# Lecture notes: binder design on a macro domain containing protein

The target is a macro domain containing protein, and the binder is an antibody Fv made of VH and VL.

Target sequence: MITTLAENEVFIAGTNMNGHHYGGAAAQAHRDFGLVWGIPEGLSGQTYAFPTLEREMTKRGTKALERSRDRLYETARALPEKTFLLTPVGMGIAGYSYDEIAPLFVNLPDNIKKVGWNQYADQSQEIINRKVREIEG

Starting design: VH: DVKLVESGGGLVKLGGSLKLSCAASGFTISSYIMSWVRQTPEKRLELVATIYKSSALKYHPDTMKGRFTISRDNAKNTLYLQMSSLKSEDTALYYCARGISDNSPIAGYWGQGTTLTVSS VL: DVVMTQTPLSLPVSLGDPASISCRSSQSHVNSDDDDLLHWYLQKPGQSPKLLIYKASNRFSGVPDKFSGSGSGTDFTLKISRVEAEDQGVYFCSQRDGPSTTFGGGTKLEIK

Predicted starting complex, target first:
Amino acid sequence: MITTLAENEVFIAGTNMNGHHYGGAAAQAHRDFGLVWGIPEGLSGQTYAFPTLEREMTKRGTKALERSRDRLYETARALPEKTFLLTPVGMGIAGYSYDEIAPLFVNLPDNIKKVGWNQYADQSQEIINRKVREIEG
Amino acid sequence: DVKLVESGGGLVKLGGSLKLSCAASGFTISSYIMSWVRQTPEKRLELVATIYKSSALKYHPDTMKGRFTISRDNAKNTLYLQMSSLKSEDTALYYCARGISDNSPIAGYWGQGTTLTVSS
Amino acid sequence: DVVMTQTPLSLPVSLGDPASISCRSSQSHVNSDDDDLLHWYLQKPGQSPKLLIYKASNRFSGVPDKFSGSGSGTDFTLKISRVEAEDQGVYFCSQRDGPSTTFGGGTKLEIK
């Protein structure tokens, strides 16, 4: 669990498309790290809102998630002095599985670091390991 | 076949409590978005509560918030509505409903309903 | 919140004639794919509501093609090409605004 941020760190929090940060990482980000109520996606204070739920609170489609992933990556590449802390977005309240989320985050920019993923390490790891090797090799 | 059977309705005094049940068959309740919808004596339909595939994610309209709680027991394949602080306007026929697909809140399958009457 | 207005409130129709029911919403609500979150239900006498049309124009499984939905934004229409006795009942529209749902007041269709 992330409780404090260094000055150059940005907390990536899973959100809904309403920007209503009632619980989970979004509530923490709203309370502690400058995520503004009503912002569903993008930079806000020391946070980056990553929407995993539609306004209806249903899971977002794969293409919508990929578009949001691409925007996150573009933002991170434009701010190389920042370190973006990627938690397992969507795998808490939103109810995504490891197999649904982990393949989304391949080809990470150097300044995006995974945080808190250890508790999911035993799921579908073969897909992720293959993608990482392809990128690095 | 999808089948939803509500039960637990009855006559309850103002301020009382009651728990409704909805037994599901033909599908696994944990795989779908489920809801309670009520029909008032004036025949108006109102959403009462929604529980998403992640049971931690729930919705209650402001008028129900704090008084009504949706839940489910996946082992029993049963949906519940716990109601408290009941008011006369809670008198209605309560339907259990299932989404048309595993990620849809659109109520495609409905039970027959169970009647709650709140009396003074 | 969303205000749903259905017209007409009562619709007497001759057997075999077409019927048209209107639903107007105070707000437009779409999902990320720009689908209108407006749905149509039929409640026959003594029965629970049954879904007819979802997302403005999609017929639900088992619904005959005499039912069609159209419209976008705030104005929506349900059409029945040839009314039969089994089509009698109350028609409701509904719209989602995020996790919230509002139902219209209903249109009672009767054979005159």

Structures and outcomes alike are computed here; nothing was measured in the laboratory. Residues are numbered sequentially along each chain.

## Trial 1: VL S32R

The starting design is the current lead. VL S32 sits in CDR-L1, where its small hydroxyl side chain hydrogen-bonds to target E54. The mutation S32R replaces it with a long, positively charged side chain.

The mutation is predicted to destabilize the complex severely, so the starting design stays the current lead. The model does not settle on a reliable placement for R32, so there are no new contacts to interpret. Opposite charge near E54 might look attractive, but the likely problem is size: a long side chain has to fit where a small one sat.

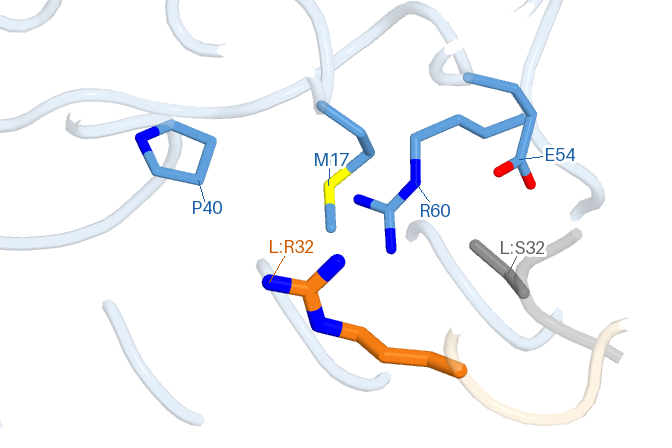
VL S32R, with the variant laid onto the earlier design's pose, showing target M17, P40, E54 and R60; the old side chain is gray, the new one orange and the target's residues blue. The close-ups each come from a single predicted structure, whose polar contacts are dashed; a bond that most other predictions lack is treated as absent in the text.

## Trial 2: VL G98R

VL G98, in CDR-L3, has no side chain to offer and makes only marginal contact with target N18, R55 and E56. G98R adds length and positive charge.

The modelled interface is essentially unchanged, and the starting design remains the current lead. R98 lies against target R55, a like-charged neighbour. Elsewhere, VL R96 loses its salt bridge with target E56, while the backbone of VL V30 gains a hydrogen bond to R55. Added contact and unfavourable charge may roughly cancel, though the shifts elsewhere make this uncertain.

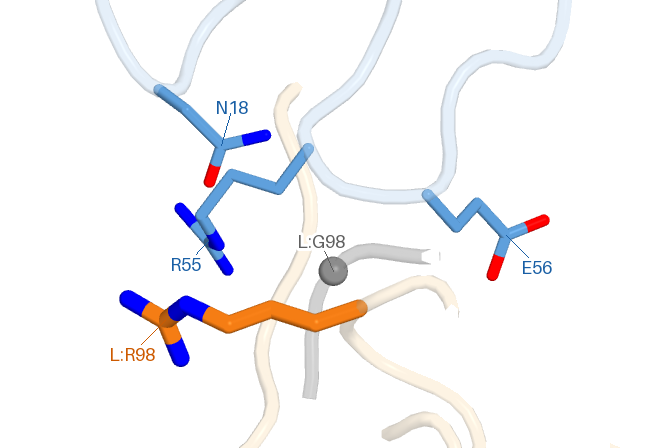
VL G98R, shown with target N18, R55 and E56.

## Trial 3: VH Y52K

VH Y52 belongs to CDR-H2. Its side chain hydrogen-bonds to the backbone of target E56, and its ring rests against target M57. Y52K exchanges the aromatic ring for a flexible, charged chain.

The modelled interface deteriorates sharply; the starting design is still the current lead. K52 has no dependable pose. A plausible reason is that lysine, though able to hydrogen-bond, cannot replace the tyrosine's aromatic surface beside M57.

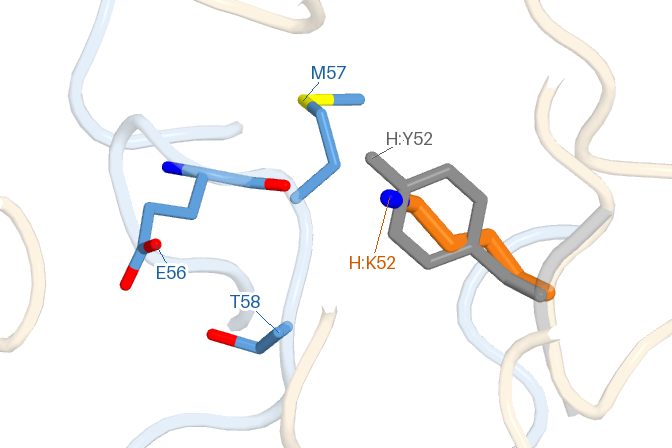
VH Y52K, with the variant laid onto the earlier design's pose, showing target E56, M57 and T58.

## Trial 4: VH P105V

VH P105, in CDR-H3, makes a nonpolar contact with target T58. P105V keeps the side chain nonpolar but removes the proline ring.

This mutation is predicted to stabilize the complex, and the design carrying V105 becomes the current lead. V105 now rests against target E56 instead of T58, and the side chain of VL S32 gains a hydrogen bond to target R60. There are losses too: the hydrogen bond from VH S54 to the backbone of target I93, the packing of VL L37 on E56, and the salt bridge between VL R96 and E56. The gain probably reflects a resettled interface rather than the valine contact alone; the contacts do not fully explain it.

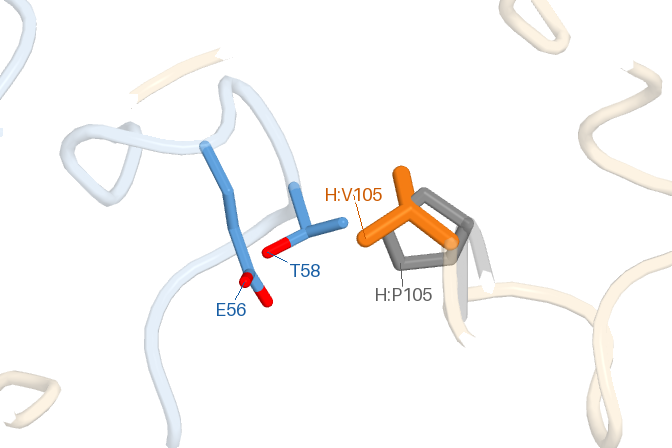
VH P105V, shown with target E56 and T58.

## Trial 5: VL N31H

In the current lead, VL N31 of CDR-L1 only grazes target E54. N31H puts a larger, aromatic side chain beside the important S32.

The complex is predicted to be strongly destabilized, and the V105 design stays in the lead. H31 does gain contact with target R55, but S32 loses both its side-chain and backbone hydrogen bonds to E54, and VL H29 loses its hydrogen bond to R55. The bulkier ring may disturb the loop, costing more than its own contact returns.

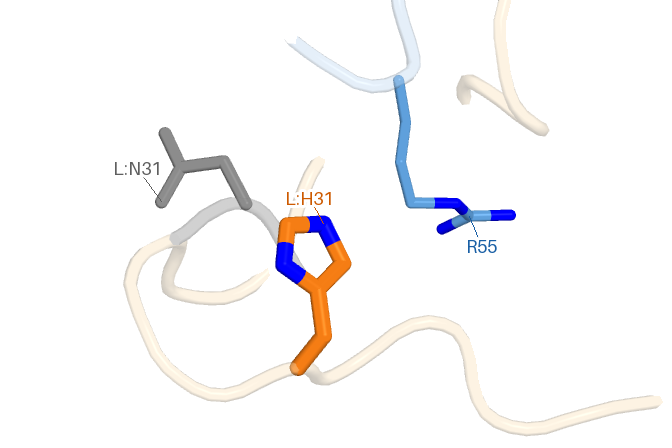
VL N31H, with the old binder laid onto the new pose, showing target R55.

## Trial 6: VH L57S

VH L57, in CDR-H2, is a greasy side chain set against target M57 and I93. L57S makes it small and polar.

The modelled interface worsens greatly, leaving the current lead unchanged. S57 keeps only a trace of contact with I93. VH V105 gains contact with T58, and both VL L37 and VL R96 move against E56, yet these do not compensate. The likely cost is the lost hydrophobic surface beside M57 and I93.

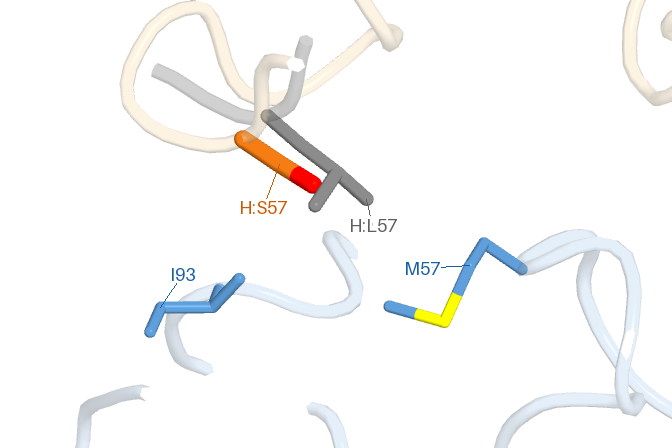
VH L57S, shown with target M57 and I93.

## Trial 7: VH Y52L

Position 52 returns, now in the V105 background. Y52 still hydrogen-bonds to the backbone of target E56, and it lies against both E56 and M57. Y52L retains a hydrophobic side chain but removes the ring and hydroxyl.

A large predicted destabilization follows, and the current lead holds. L52 keeps the contact with M57 but loses the hydrogen bond and the packing on E56. Greasy contact with M57 therefore seems insufficient by itself.

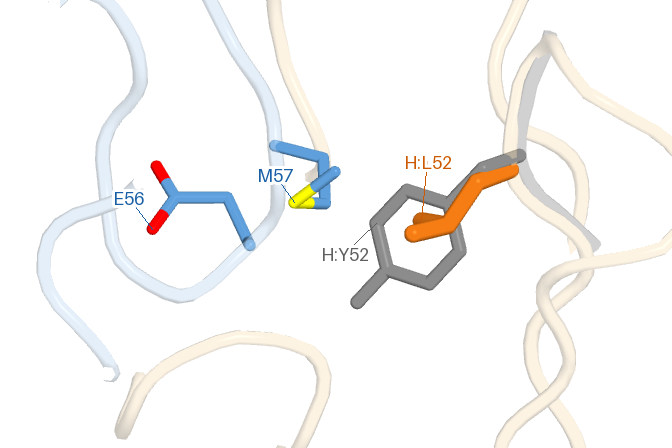
VH Y52L, with the old binder laid onto the new pose, showing target E56 and M57.

## Trial 8: VH Y52F

Y52F is the finer test at this position: phenylalanine keeps the aromatic ring and removes only the hydroxyl that lets Y52 hydrogen-bond to the backbone of E56.

Again the modelled interface deteriorates sharply, and the current lead is retained. F52 still packs against M57, but its hydrogen bond is gone. VL S32 also loses hydrogen bonds to R60 and R67, while VH S54 and VL R96 each gain one to the target's backbone. The hydroxyl appears important, although the changes in VL may share the blame.

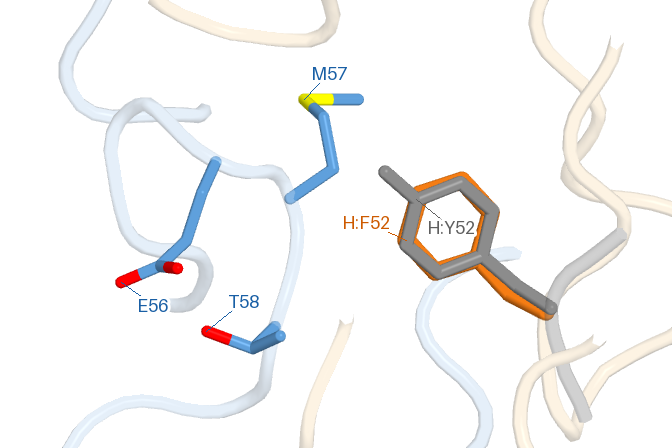
VH Y52F, shown with target E56, M57 and T58.

## Trial 9: VL D97N

VL D97, in CDR-L3, forms a salt bridge with target R55. D97N keeps nearly the same size and shape but removes the negative charge.

The prediction barely moves, and the V105 design remains the current lead. N97 replaces the salt bridge with a hydrogen bond to R55. That polar contact probably makes up for the lost charge.

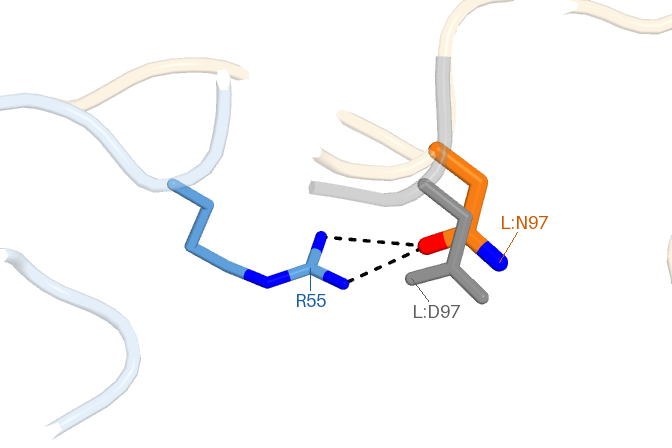
VL D97N, shown with target R55.

## Trial 10: VL D33W

VL D33, in CDR-L1, forms a salt bridge with target R67, which lies in a helix. D33W substitutes a large, uncharged aromatic side chain.

The mutation is predicted to be strongly destabilizing, so the current lead does not change. W33 finds no trustworthy placement. Losing the negative charge near R67 and adding so much bulk are both plausible causes, and this trial cannot separate them.

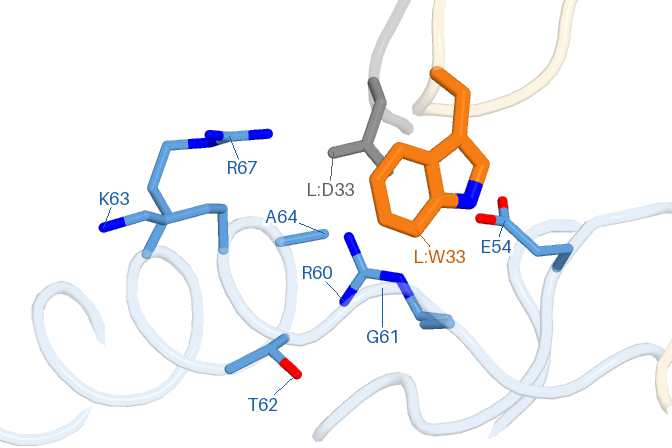
VL D33W, shown with target E54, R60, G61, T62, K63, A64 and R67.

## Trial 11: VL G98P

G98 still touches target N18, R55 and E56 only lightly. G98P adds a modest nonpolar ring and restricts the backbone.

The modelled interface suffers a large decline, and the lead passes to no new design. P98 packs against R55 and E56, and VL L37 gains contact with E56. Across the interface, however, VH Y52 loses its hydrogen bond to the E56 backbone and VH L57 loses its packing on M57. Proline's rigidity may force a shift that costs these VH contacts.

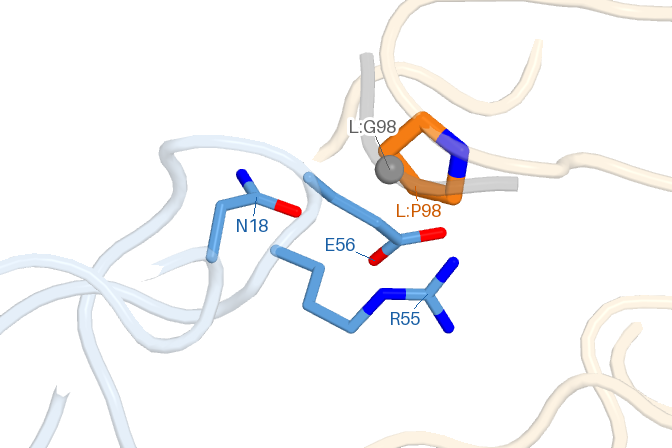
VL G98P, shown with target N18, R55 and E56.

## Trial 12: VL D33F

D33F revisits the partner of target R67 with a smaller aromatic side chain than tryptophan.

The complex is predicted to be far less stable, and the current lead stays in place. F33 packs on target G61, but the salt bridge with R67 is gone, as are the S32 side-chain hydrogen bond to R60 and backbone hydrogen bond to R67. As with tryptophan, an uncharged aromatic seems a poor substitute for aspartate here.

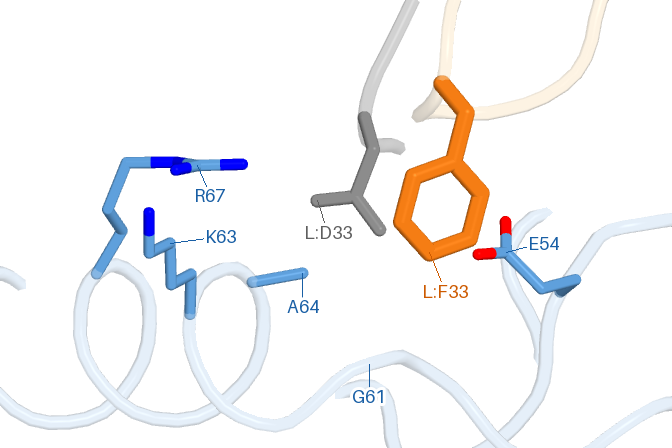
VL D33F, shown with target E54, G61, K63, A64 and R67.

## Trial 13: VL S32A

In the current lead, the S32 side chain hydrogen-bonds to target E54 and R60, while its backbone does so to E54 and R67. S32A stays small but removes the hydroxyl.

The predicted interface is much worse, and the V105 design keeps the lead. A32 makes only slight contact with E54, and the neighbouring D33 loses its salt bridge with R67. Small size alone is evidently not enough in these predictions; the hydroxyl probably matters as well.

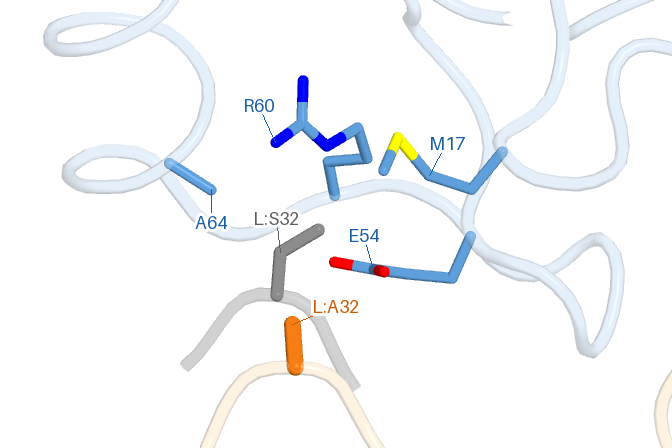
VL S32A, shown with target M17, E54, R60 and A64.

## Trial 14: VH N103L

VH N103, in CDR-H3, hydrogen-bonds through its side chain to the backbone of target K59 and packs on T58 and K59. N103L is similar in size but nonpolar.

The outcome is a severe predicted destabilization, with no change of lead. L103 has no reliable pose. Because leucine cannot make the side-chain hydrogen bond, lost polarity is the likeliest cause.

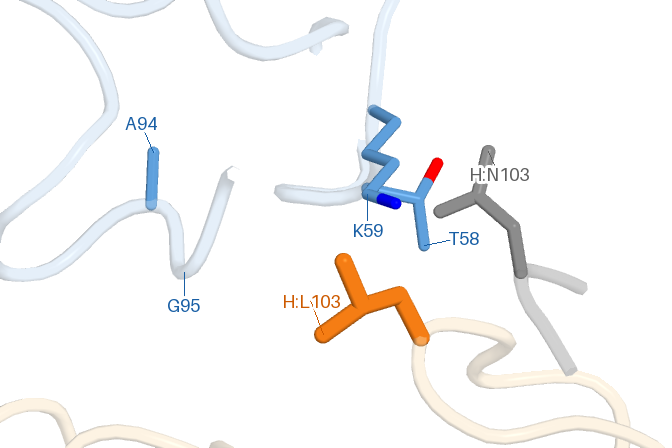
VH N103L, shown with target T58, K59, A94 and G95.

## Trial 15: VL R96T

VL R96, in CDR-L3, formed a salt bridge with target E56 in the starting design, but in the current lead it only skims that residue. R96T is shorter, uncharged and polar.

The modelled interface deteriorates plainly, and the current lead survives. Yet T96 rests more closely against E56 than R96 did. The local contacts therefore do not explain the decline.

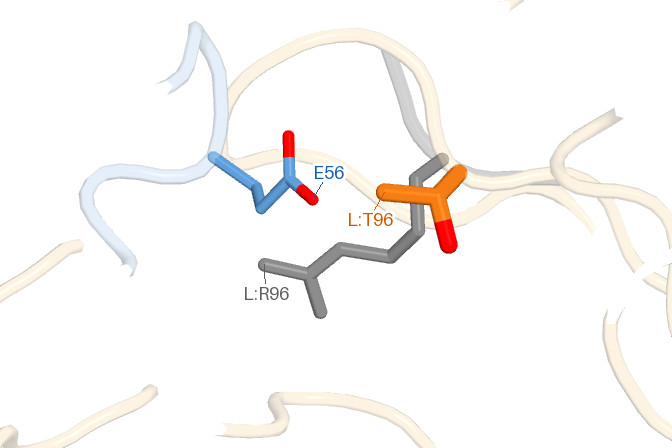
VL R96T, shown with target E56.

## Trial 16: VL R96H

R96H tests the same lightly engaged position with an aromatic ring that is shorter than arginine.

The mutation is predicted to stabilize the complex, and the design with V105 and H96 becomes the current lead. H96 itself has no lasting contact with the target. Instead, VL H29 packs on R55 and shifts its hydrogen bond from R55 to E56, while the backbone of VL S28 hydrogen-bonds to R55. The benefit may come through this rearranged CDR-L1, but why histidine favours it is unclear.

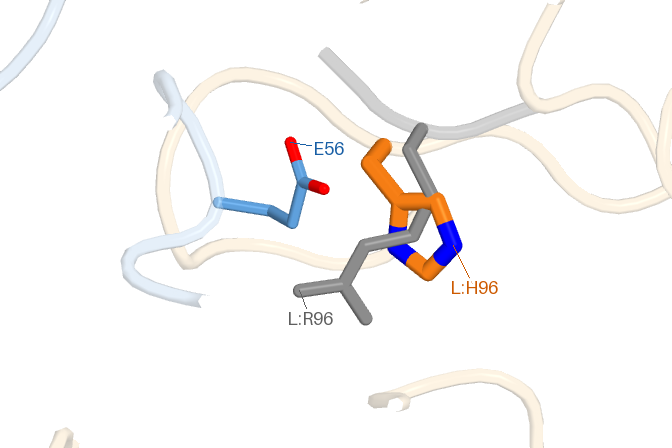
VL R96H, shown with target E56.

## The overall best design

The last lead is the overall best. It combines VH P105V with VL R96H, and its modelled interface is far better than that of the starting design.

Final design: VH: DVKLVESGGGLVKLGGSLKLSCAASGFTISSYIMSWVRQTPEKRLELVATIYKSSALKYHPDTMKGRFTISRDNAKNTLYLQMSSLKSEDTALYYCARGISDNSVIAGYWGQGTTLTVSS VL: DVVMTQTPLSLPVSLGDPASISCRSSQSHVNSDDDDLLHWYLQKPGQSPKLLIYKASNRFSGVPDKFSGSGSGTDFTLKISRVEAEDQGVYFCSQHDGPSTTFGGGTKLEIK

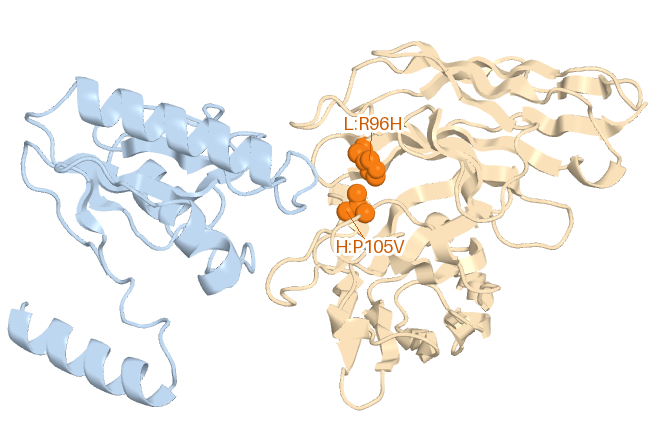
The whole final complex, with the target pale blue, the binder pale orange and the side chains that differ from the start shown as orange spheres.

## What this target wants from a binder

The predictions favor a VH that combines hydrophobic contact with precise polar contact. At 52, tyrosine supplies both an aromatic surface for target M57 and a hydroxyl for the E56 backbone; lysine, leucine and phenylalanine all fare much worse. Position 57 favors leucine over serine, and position 103 favors asparagine over leucine. At 105, valine is preferred to proline.

In VL, position 32 favors a small side chain with a hydroxyl: arginine and alanine both fail in the model. Position 33 favors aspartate over bulky aromatics, although its salt bridge with R67 is not among the confident contacts of the final model. Position 31 is best left as asparagine rather than histidine.

CDR-L3 is more permissive, but not uniformly. At 97, aspartate and asparagine are predicted to serve about equally well. At 98, glycine and arginine are comparable, while proline is to be avoided. At 96, histidine is preferred to arginine and threonine, for reasons the direct contacts do not reveal.

The broad lesson is to protect the polar contacts to E54, E56 and K59 and the hydrophobic contact with M57, and to be wary of bulk in CDR-L1. A new contact at the mutated residue is not enough: several mutations gain one while the predicted interface as a whole gets worse.